Scientist: An isoleucine in a loop of the target stands out, because the binder's second and third helices both rest against it. The target is a cyclophilin-like domain-containing protein from Bacillota, possibly just one domain of it, and the binder is a 75-residue minibinder.

The target sequence is: MFQILINGKAYDMEFAENKTSADIIQMLPLKLSMQAYLDIEYYAELPERPFFDEKATVMQAKEKALMYCREYNALVVVCRNHHDIFREVPVGRIIGNPSWENKLNSRIAAEIKVVSK

The starting binder is: SAAEGFTEEELALAERVAREAAEEIRRENGGGRMTEEEILRAVRALFLRLRKKVPVNSARLIAQLAYDRLMAEQQ

Predicted complex (target, then binder):
């Protein structure tokens, strides 16, 4: 079982089944200070470069998805549906309705971890 | 907004650079119609060149604006 904490609030989440996701799971727990890009996403560079699963890439980012962006070597939390010029790997999704603090905060604190049984 | 990392001056510059880049991309393609894949290839190449000279978010913004302009010009 996995959770993402966003500014201390815990949400259940799932990882997708691909080679990029598998590599990111091996980096857990992750504590990230994520920076806003416009009003569409938060991102933070990963401590290592995961395998880039090209066959899993998409250009459409859906709200509540976690994506991997090769160009930034970054984990991305998607705040609004959008179409990107980059092809990104969907690596997970947040279950529930997170508050992004839609007050144009420049950063959020994110923690991704395995939840014990 | 300034909380999102771009000043008004940075946005205006990005728009100008994106316009010039889109015009150059169109000229290099011979002025004809481009497929979306051709446009994507060109703006990704632009991003890679720009990120060597400007912050990564500025390079992304410029490349995205160029993409939007090229797509709009083709209807």
């Amino acid at each position: 079982m996995f959770q993402i904490l966003i500014n201390g609030k815990a949400y259940d989440m799932e990882f997708a089944e691909n080679k990029t996701s598998a590599d990111i799971i091996q980096m857990l727990p992750l504590k990230l200070s994520m920076q806003a890009y416009l009003d569409i996403e938060y991102y933070a560079e990963l401590p290592e470069r995961p395998f880039f699963d090209e066959k899993a890439t998409v250009m459409q980012a859906k709200e509540k998805a976690l994506m991997y962006c090769r160009e930034y070597n970054a984990l991305v939390v998607v705040c609004r549906n959008h179409h990107d010029i980059f092809r990104e790997v969907p690596v997970g999704r947040i279950i529930g309705n997170p508050s992004w603090e839609n007050k144009l905060n420049s950063r959020i604190a994110a923690e991704i971890k395995v939840v014990s049984k | 907004s300034a909380a999102e990392g771009f000043t008004e001056e940075e946005l205006a510059l990005a728009e100008r650079v994106a316009r010039e880049a889109a015009e150059e991309i169109r000229r290099e393609n011979g002025g004809g119609r481009m497929t979306e894949e051709e446009i994507l290839r060109a703006v990704r190449a632009l991003f890679l060149r720009l990120r060597k000279k400007v912050p990564v978010n500025s390079a992304r913004l410029i490349a995205q604006l160029a993409y939007d302009r090229l797509m709009a010009e083709q209807q």

Colleague: All the structures and outcomes here are computed predictions, and none has been checked by experiment.

Scientist: Each variant is compared with the incumbent, the best design so far. Is p.Asn29His harmful or helpful?

Colleague: Neither, by prediction, so Asn29 stays. This position in the binder's first helix makes no steady target contact with either side chain.

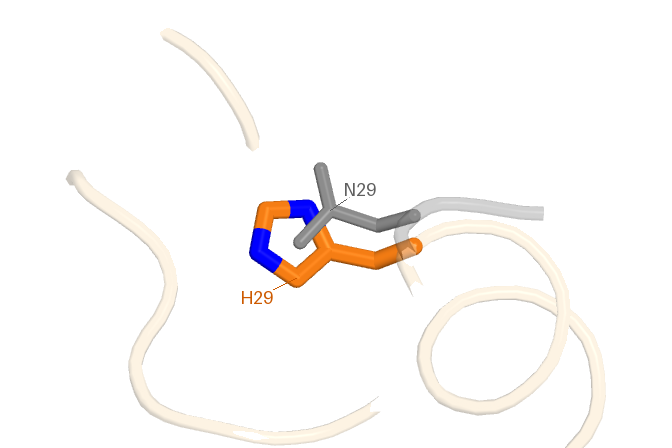
The p.Asn29His site, with the old side chain gray and the new one orange; target residues, blue in close-ups, are too distant to appear. Throughout, dashed lines are the polar contacts of just the one model drawn; the discussion ignores those that don't recur across predictions.

Scientist: Which label fits p.Val43Met + p.Arg60Met: beneficial, detrimental or neutral?

Colleague: Severely detrimental, as modelled. In the incumbent, Val43 rests on target Ile85, while Arg60 lies against target Tyr37, Tyr72 and Phe86 and forms salt bridges with Glu41 and Asp84. The variant cannot be placed reliably. Losing the charge is a plausible cause, though either change could contribute.

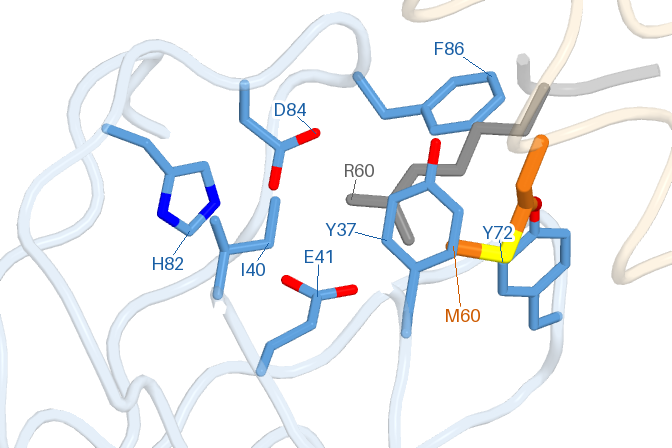
The p.Arg60Met site, with target residues including Tyr37, Glu41, Tyr72, Asp84 and Phe86.

Scientist: How would p.Tyr67Val alter engagement with the target?

Colleague: It greatly weakens predicted engagement. Tyr67, in the binder's third helix, leans on target Ile85, and with valine no dependable pose emerges. The shorter side chain probably cannot cover that hydrophobic surface as the ring does.

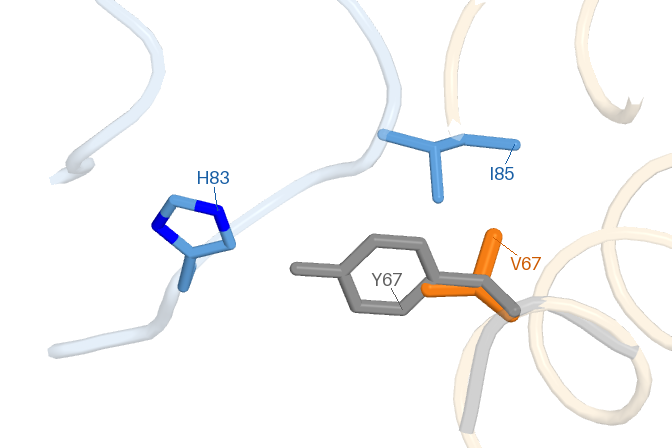
The p.Tyr67Val variant laid onto the earlier pose, beside target His83 and Ile85.

Scientist: Does p.Val56Leu + p.Asn57Phe help or harm?

Colleague: It apparently does great harm. Binder Val56 touches target Tyr72, and binder Asn57 sits against target Tyr37 while hydrogen bonding to Tyr43 and Tyr72. The variant's placement is uncertain. Phenylalanine cannot make those hydrogen bonds and may crowd the tyrosines, but its effect is inseparable from leucine's.

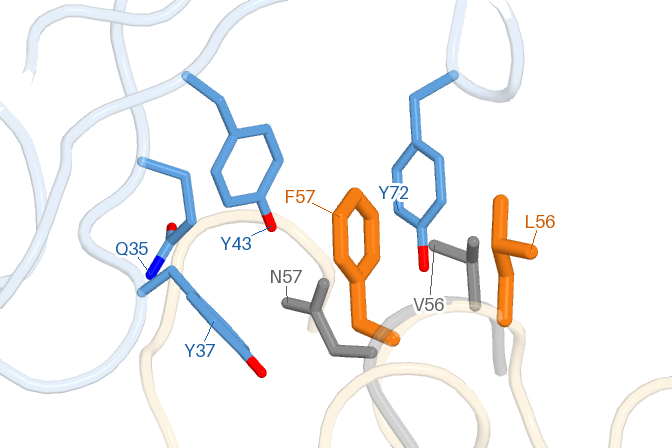
The p.Val56Leu + p.Asn57Phe sites, with target Gln35, Tyr37, Tyr43 and Tyr72.

Scientist: How would you label p.Arg44Tyr + p.Arg60Ser?

Colleague: Strongly detrimental in the prediction. Arg44, in the binder's second helix, hydrogen bonds to the backbone of target Ile85, and binder Arg60 pairs with the target's acidic side chains. With both arginines replaced, no trustworthy pose remains, perhaps because neutral residues cannot answer that negative charge.

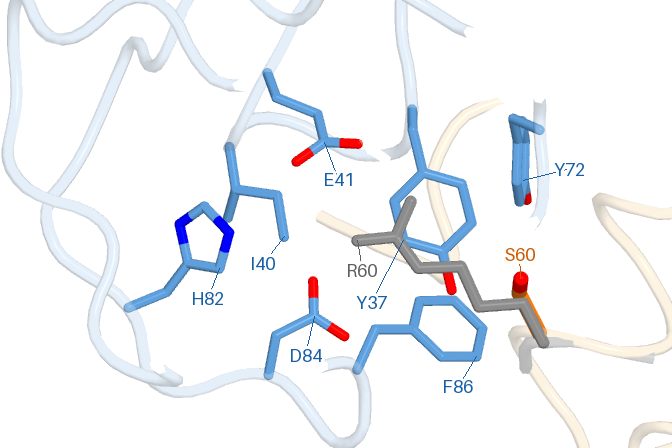
The p.Arg60Ser change laid onto the earlier pose, near target Tyr37, Glu41, Tyr72, Asp84 and Phe86.

Scientist: What does p.Val56Gly do to engagement?

Colleague: It weakens modelled engagement. Glycine's backbone hydrogen bonds to target Tyr72, but valine's packing on that ring disappears, as does binder Asn57's bond to it. Glycine may also loosen the helix.

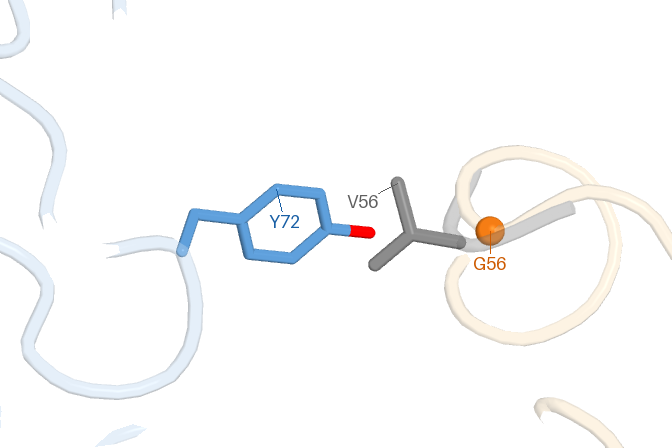
The p.Val56Gly site beside target Tyr72.

Scientist: Is p.Glu4Val + p.Arg60Val harmful or helpful?

Colleague: Very harmful, apparently, so the starting design remains the incumbent. Glu4, in the binder's opening loop, only grazes target Leu104, whereas binder Arg60 is deeply involved. The variant has no convincing placement. The arginine's loss is the likelier cause, although it is not isolated.

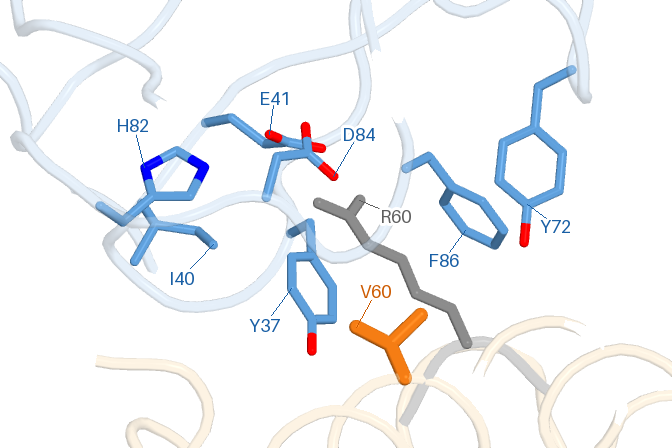
The p.Arg60Val site among target Tyr37, Glu41, Tyr72, Asp84 and Phe86.

Scientist: Choose a label for p.Val56Phe + p.Gln64Asp.

Colleague: Beneficial, as computed, and both changes enter the incumbent. Binder Phe56 reaches target Tyr43 as well as Tyr72. Binder Gln64 only brushes target His83, Asp84 and Ile85, whereas Asp64 hydrogen bonds to target Tyr37. Binder Asn57 gains a bond to the backbone of target Ala36 but loses its bond to Tyr72, and binder Arg60 stops packing against that tyrosine. Broader hydrophobic cover, a carboxylate suited to a tyrosine hydroxyl, or both could explain the gain.

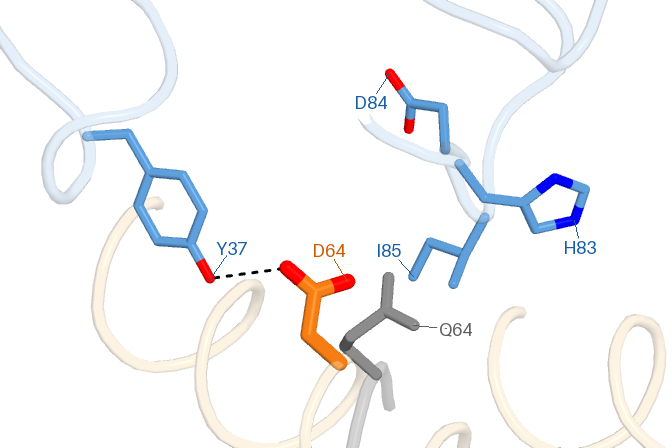
The p.Gln64Asp site, with target Tyr37, His83, Asp84 and Ile85.

Scientist: How would p.Ala2Gln affect engagement?

Colleague: Predicted engagement is about the same, and Ala2 stays. Neither residue at this end of the binder keeps in contact with the target.

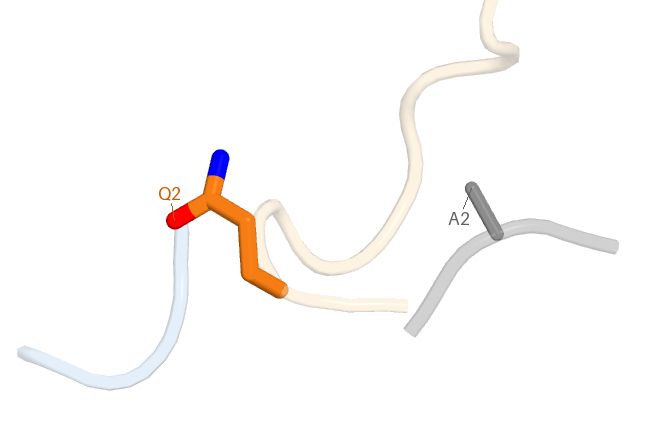
The p.Ala2Gln site, with the old binder laid onto the new pose and no target residue near enough to draw.

Scientist: Does p.Glu4Ala harm or help?

Colleague: Neither, apparently, so it is not adopted. In the current incumbent Glu4 lies against target Leu38, and alanine does likewise, suggesting that the charge adds little.

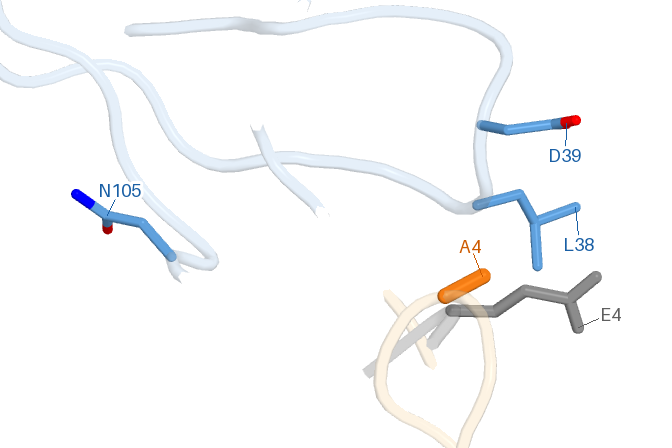
The p.Glu4Ala site, with target Leu38, Asp39 and Asn105.

Scientist: Is p.Glu4Pro beneficial, detrimental or neutral?

Colleague: Beneficial in the prediction, and Pro4 is carried forward. It also rests on target Leu38, so the contacts do not explain the gain. Proline's ring may steady the binder's loop in a way that glutamate and alanine cannot.

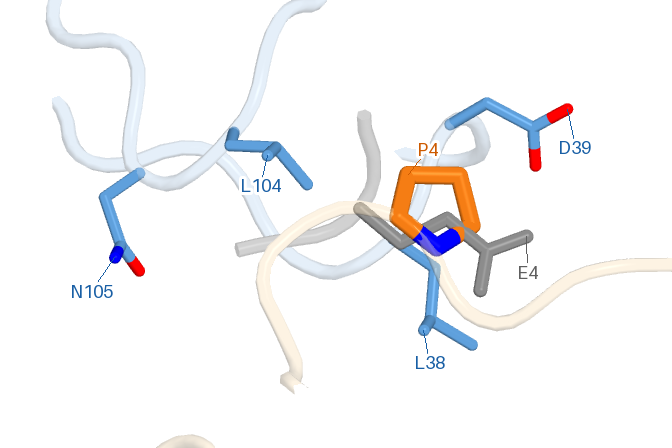
The p.Glu4Pro site, with target Leu38, Asp39, Leu104 and Asn105.

Scientist: What happens to engagement with p.Leu40Phe + p.Tyr67Leu?

Colleague: It is expected to weaken sharply, so the incumbent stands. Leu40, in the binder's second helix, spans target Met59 and Ile85; phenylalanine keeps Met59 but trades Ile85 for His83. Binder Tyr67 touches target His83 and Ile85 and hydrogen bonds to His83; leucine touches both, plus Asp84, without that bond.

The pose also shifts. New packing appears, including binder Phe47 on target Ile85, but binder Arg44, Phe56 and Asn57 lose their respective contacts with target Phe86, Tyr43 and Ala36. Reshaping the surface around Ile85 seems to disturb the wider fit.

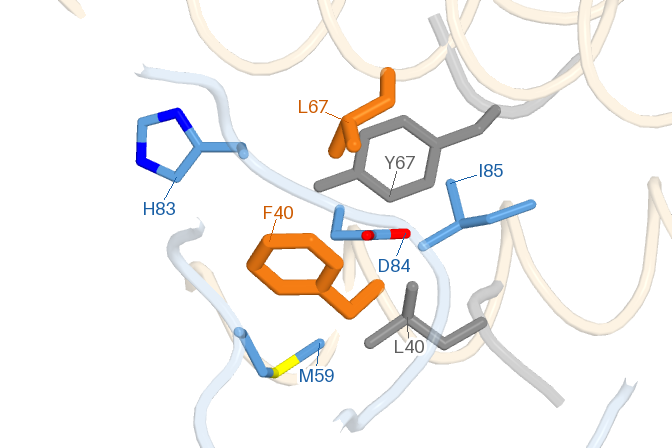
The p.Leu40Phe + p.Tyr67Leu sites, with target Met59, His83, Asp84 and Ile85.

Scientist: Is p.Phe56Ile harmful or helpful?

Colleague: Helpful, apparently, and Ile56 joins the incumbent. Like phenylalanine, it nestles against target Tyr43 and Tyr72, and binder Phe47 now reaches Tyr72 too. A more compact hydrophobic side chain may cover the tyrosines while leaving room for that neighbour.

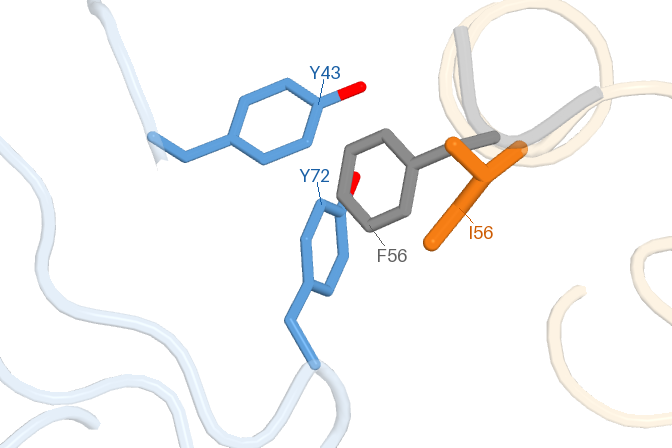
The p.Phe56Ile site, with target Tyr43 and Tyr72.

Scientist: Which label suits p.Phe6Pro + p.Leu61Val?

Colleague: Heavily detrimental, as modelled, so neither is kept. Binder Phe6 covers target Leu38, but Pro6 has no lasting contact, and binder Pro4 leaves Leu38 too. Binder Leu61's backbone hydrogen bond to target Tyr37 gives way to packing by valine. Either the loop's disengagement or the missing bond could matter.

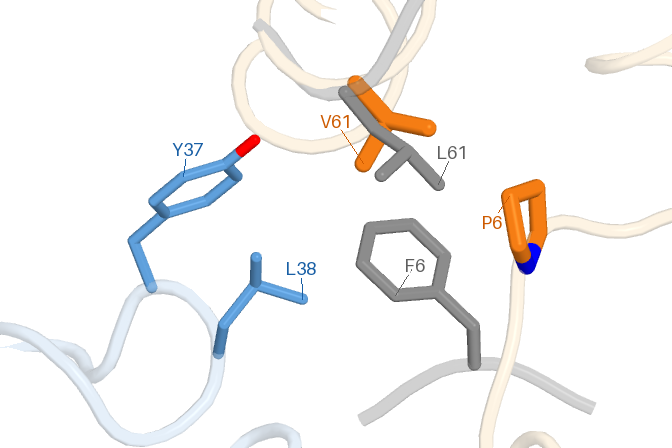
The p.Phe6Pro + p.Leu61Val sites, with target Tyr37 and Leu38.

Scientist: How would p.Val43Ile + p.Arg60Tyr alter engagement?

Colleague: It greatly weakens computed engagement, and the incumbent stays. Binder Ile43 only skims target Ile85, where valine sits snugly. Binder Tyr60 touches target Tyr37, Tyr72, Ile85 and Phe86 and hydrogen bonds to Asp84, but lacks arginine's salt bridges and its hydrogen bond to Tyr72. Binder Ile56 also leaves target Tyr43, and binder Leu61 loses its bond to target Tyr37. Aromatic packing may be a poor substitute for charge, though Ile43 could share the blame.

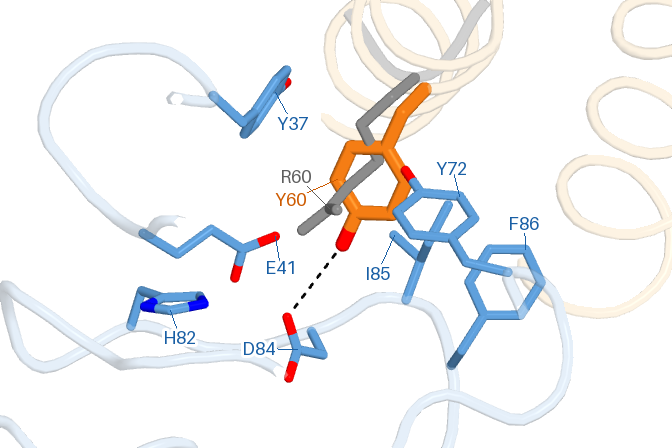
The p.Arg60Tyr site, with target residues including Tyr37, Glu41, Tyr72, Asp84, Ile85 and Phe86.

Scientist: Does p.Asp64Met help or harm?

Colleague: It harms the predicted interface, so Asp64 stays. Methionine gives up the hydrogen bond to target Tyr37 and lies against Ile85 instead. Binder Arg44 and Ile56 lose their packing on target Phe86 and Tyr43, respectively, and binder Arg60 loses its bond to target Tyr72. Aspartate's bond may help keep the helix aligned.

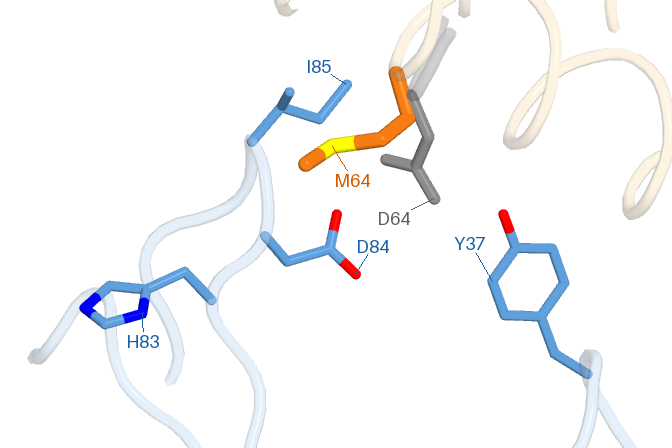
The p.Asp64Met site, with target Tyr37, His83, Asp84 and Ile85.

Scientist: Would you call p.Arg44Lys beneficial, detrimental or neutral?

Colleague: Neutral, by prediction, so Arg44 stays. Arginine bonds to the backbone of target Ile85 and rests on Phe86. Lysine instead lies against target Glu71 and forms a salt bridge with it, but approaches the like charge of target Arg70, while binder Ile56 loses target Tyr43. The gains and losses may cancel.

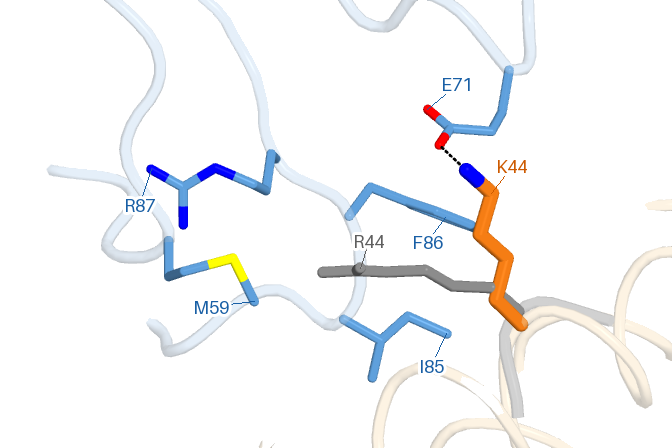
The p.Arg44Lys site, with target Met59, Glu71, Ile85, Phe86 and Arg87.

Scientist: Which design is best overall?

Colleague: The one carrying p.Glu4Pro + p.Val56Ile + p.Gln64Asp. It ranks far above the start, and its interface is predicted with confidence.

Its sequence is: SAAPGFTEEELALAERVAREAAEEIRRENGGGRMTEEEILRAVRALFLRLRKKVPINSARLIADLAYDRLMAEQQ

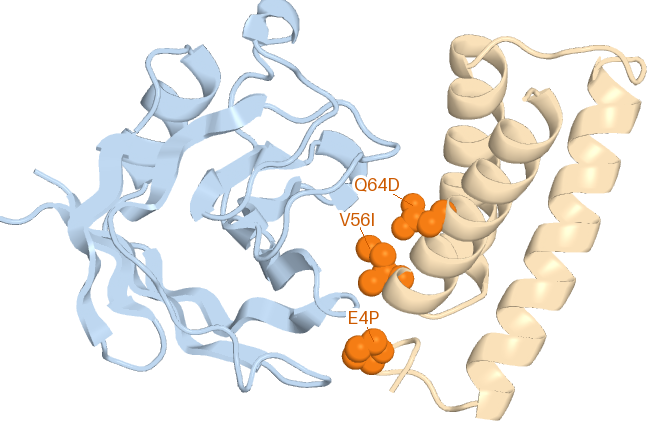
The final complex, with the target pale blue, the binder pale orange and side chains that differ from the start as orange spheres.

Scientist: What does this target want from a binder?

Colleague: The predictions favor a third helix that complements the target's tyrosines and acids. Binder Arg60 offers a long, positive side chain to target Glu41 and Asp84, and every variant replacing it fares far worse, although it never changes alone. Around it, the favored binder residues are compact, hydrophobic Ile56 against target Tyr43 and Tyr72, polar Asn57 bonding to target Tyr43 and the Ala36 backbone, and Asp64 bonding to target Tyr37.

They also favor surrounding target Ile85 with binder Leu40, Val43 and the ring of Tyr67, with binder Phe47 against target Tyr72 and Phe86. Binder position 44 accepts arginine or lysine, and binder Pro4 and Phe6 supply nonpolar cover for target Leu38.

In the binder, the predictions argue against glycine at 56, methionine at 64 and valine at 67. With less certainty, since the changes come in pairs, they discourage removing the charge at 60, putting phenylalanine at 40 or 57, and replacing Phe6 with proline.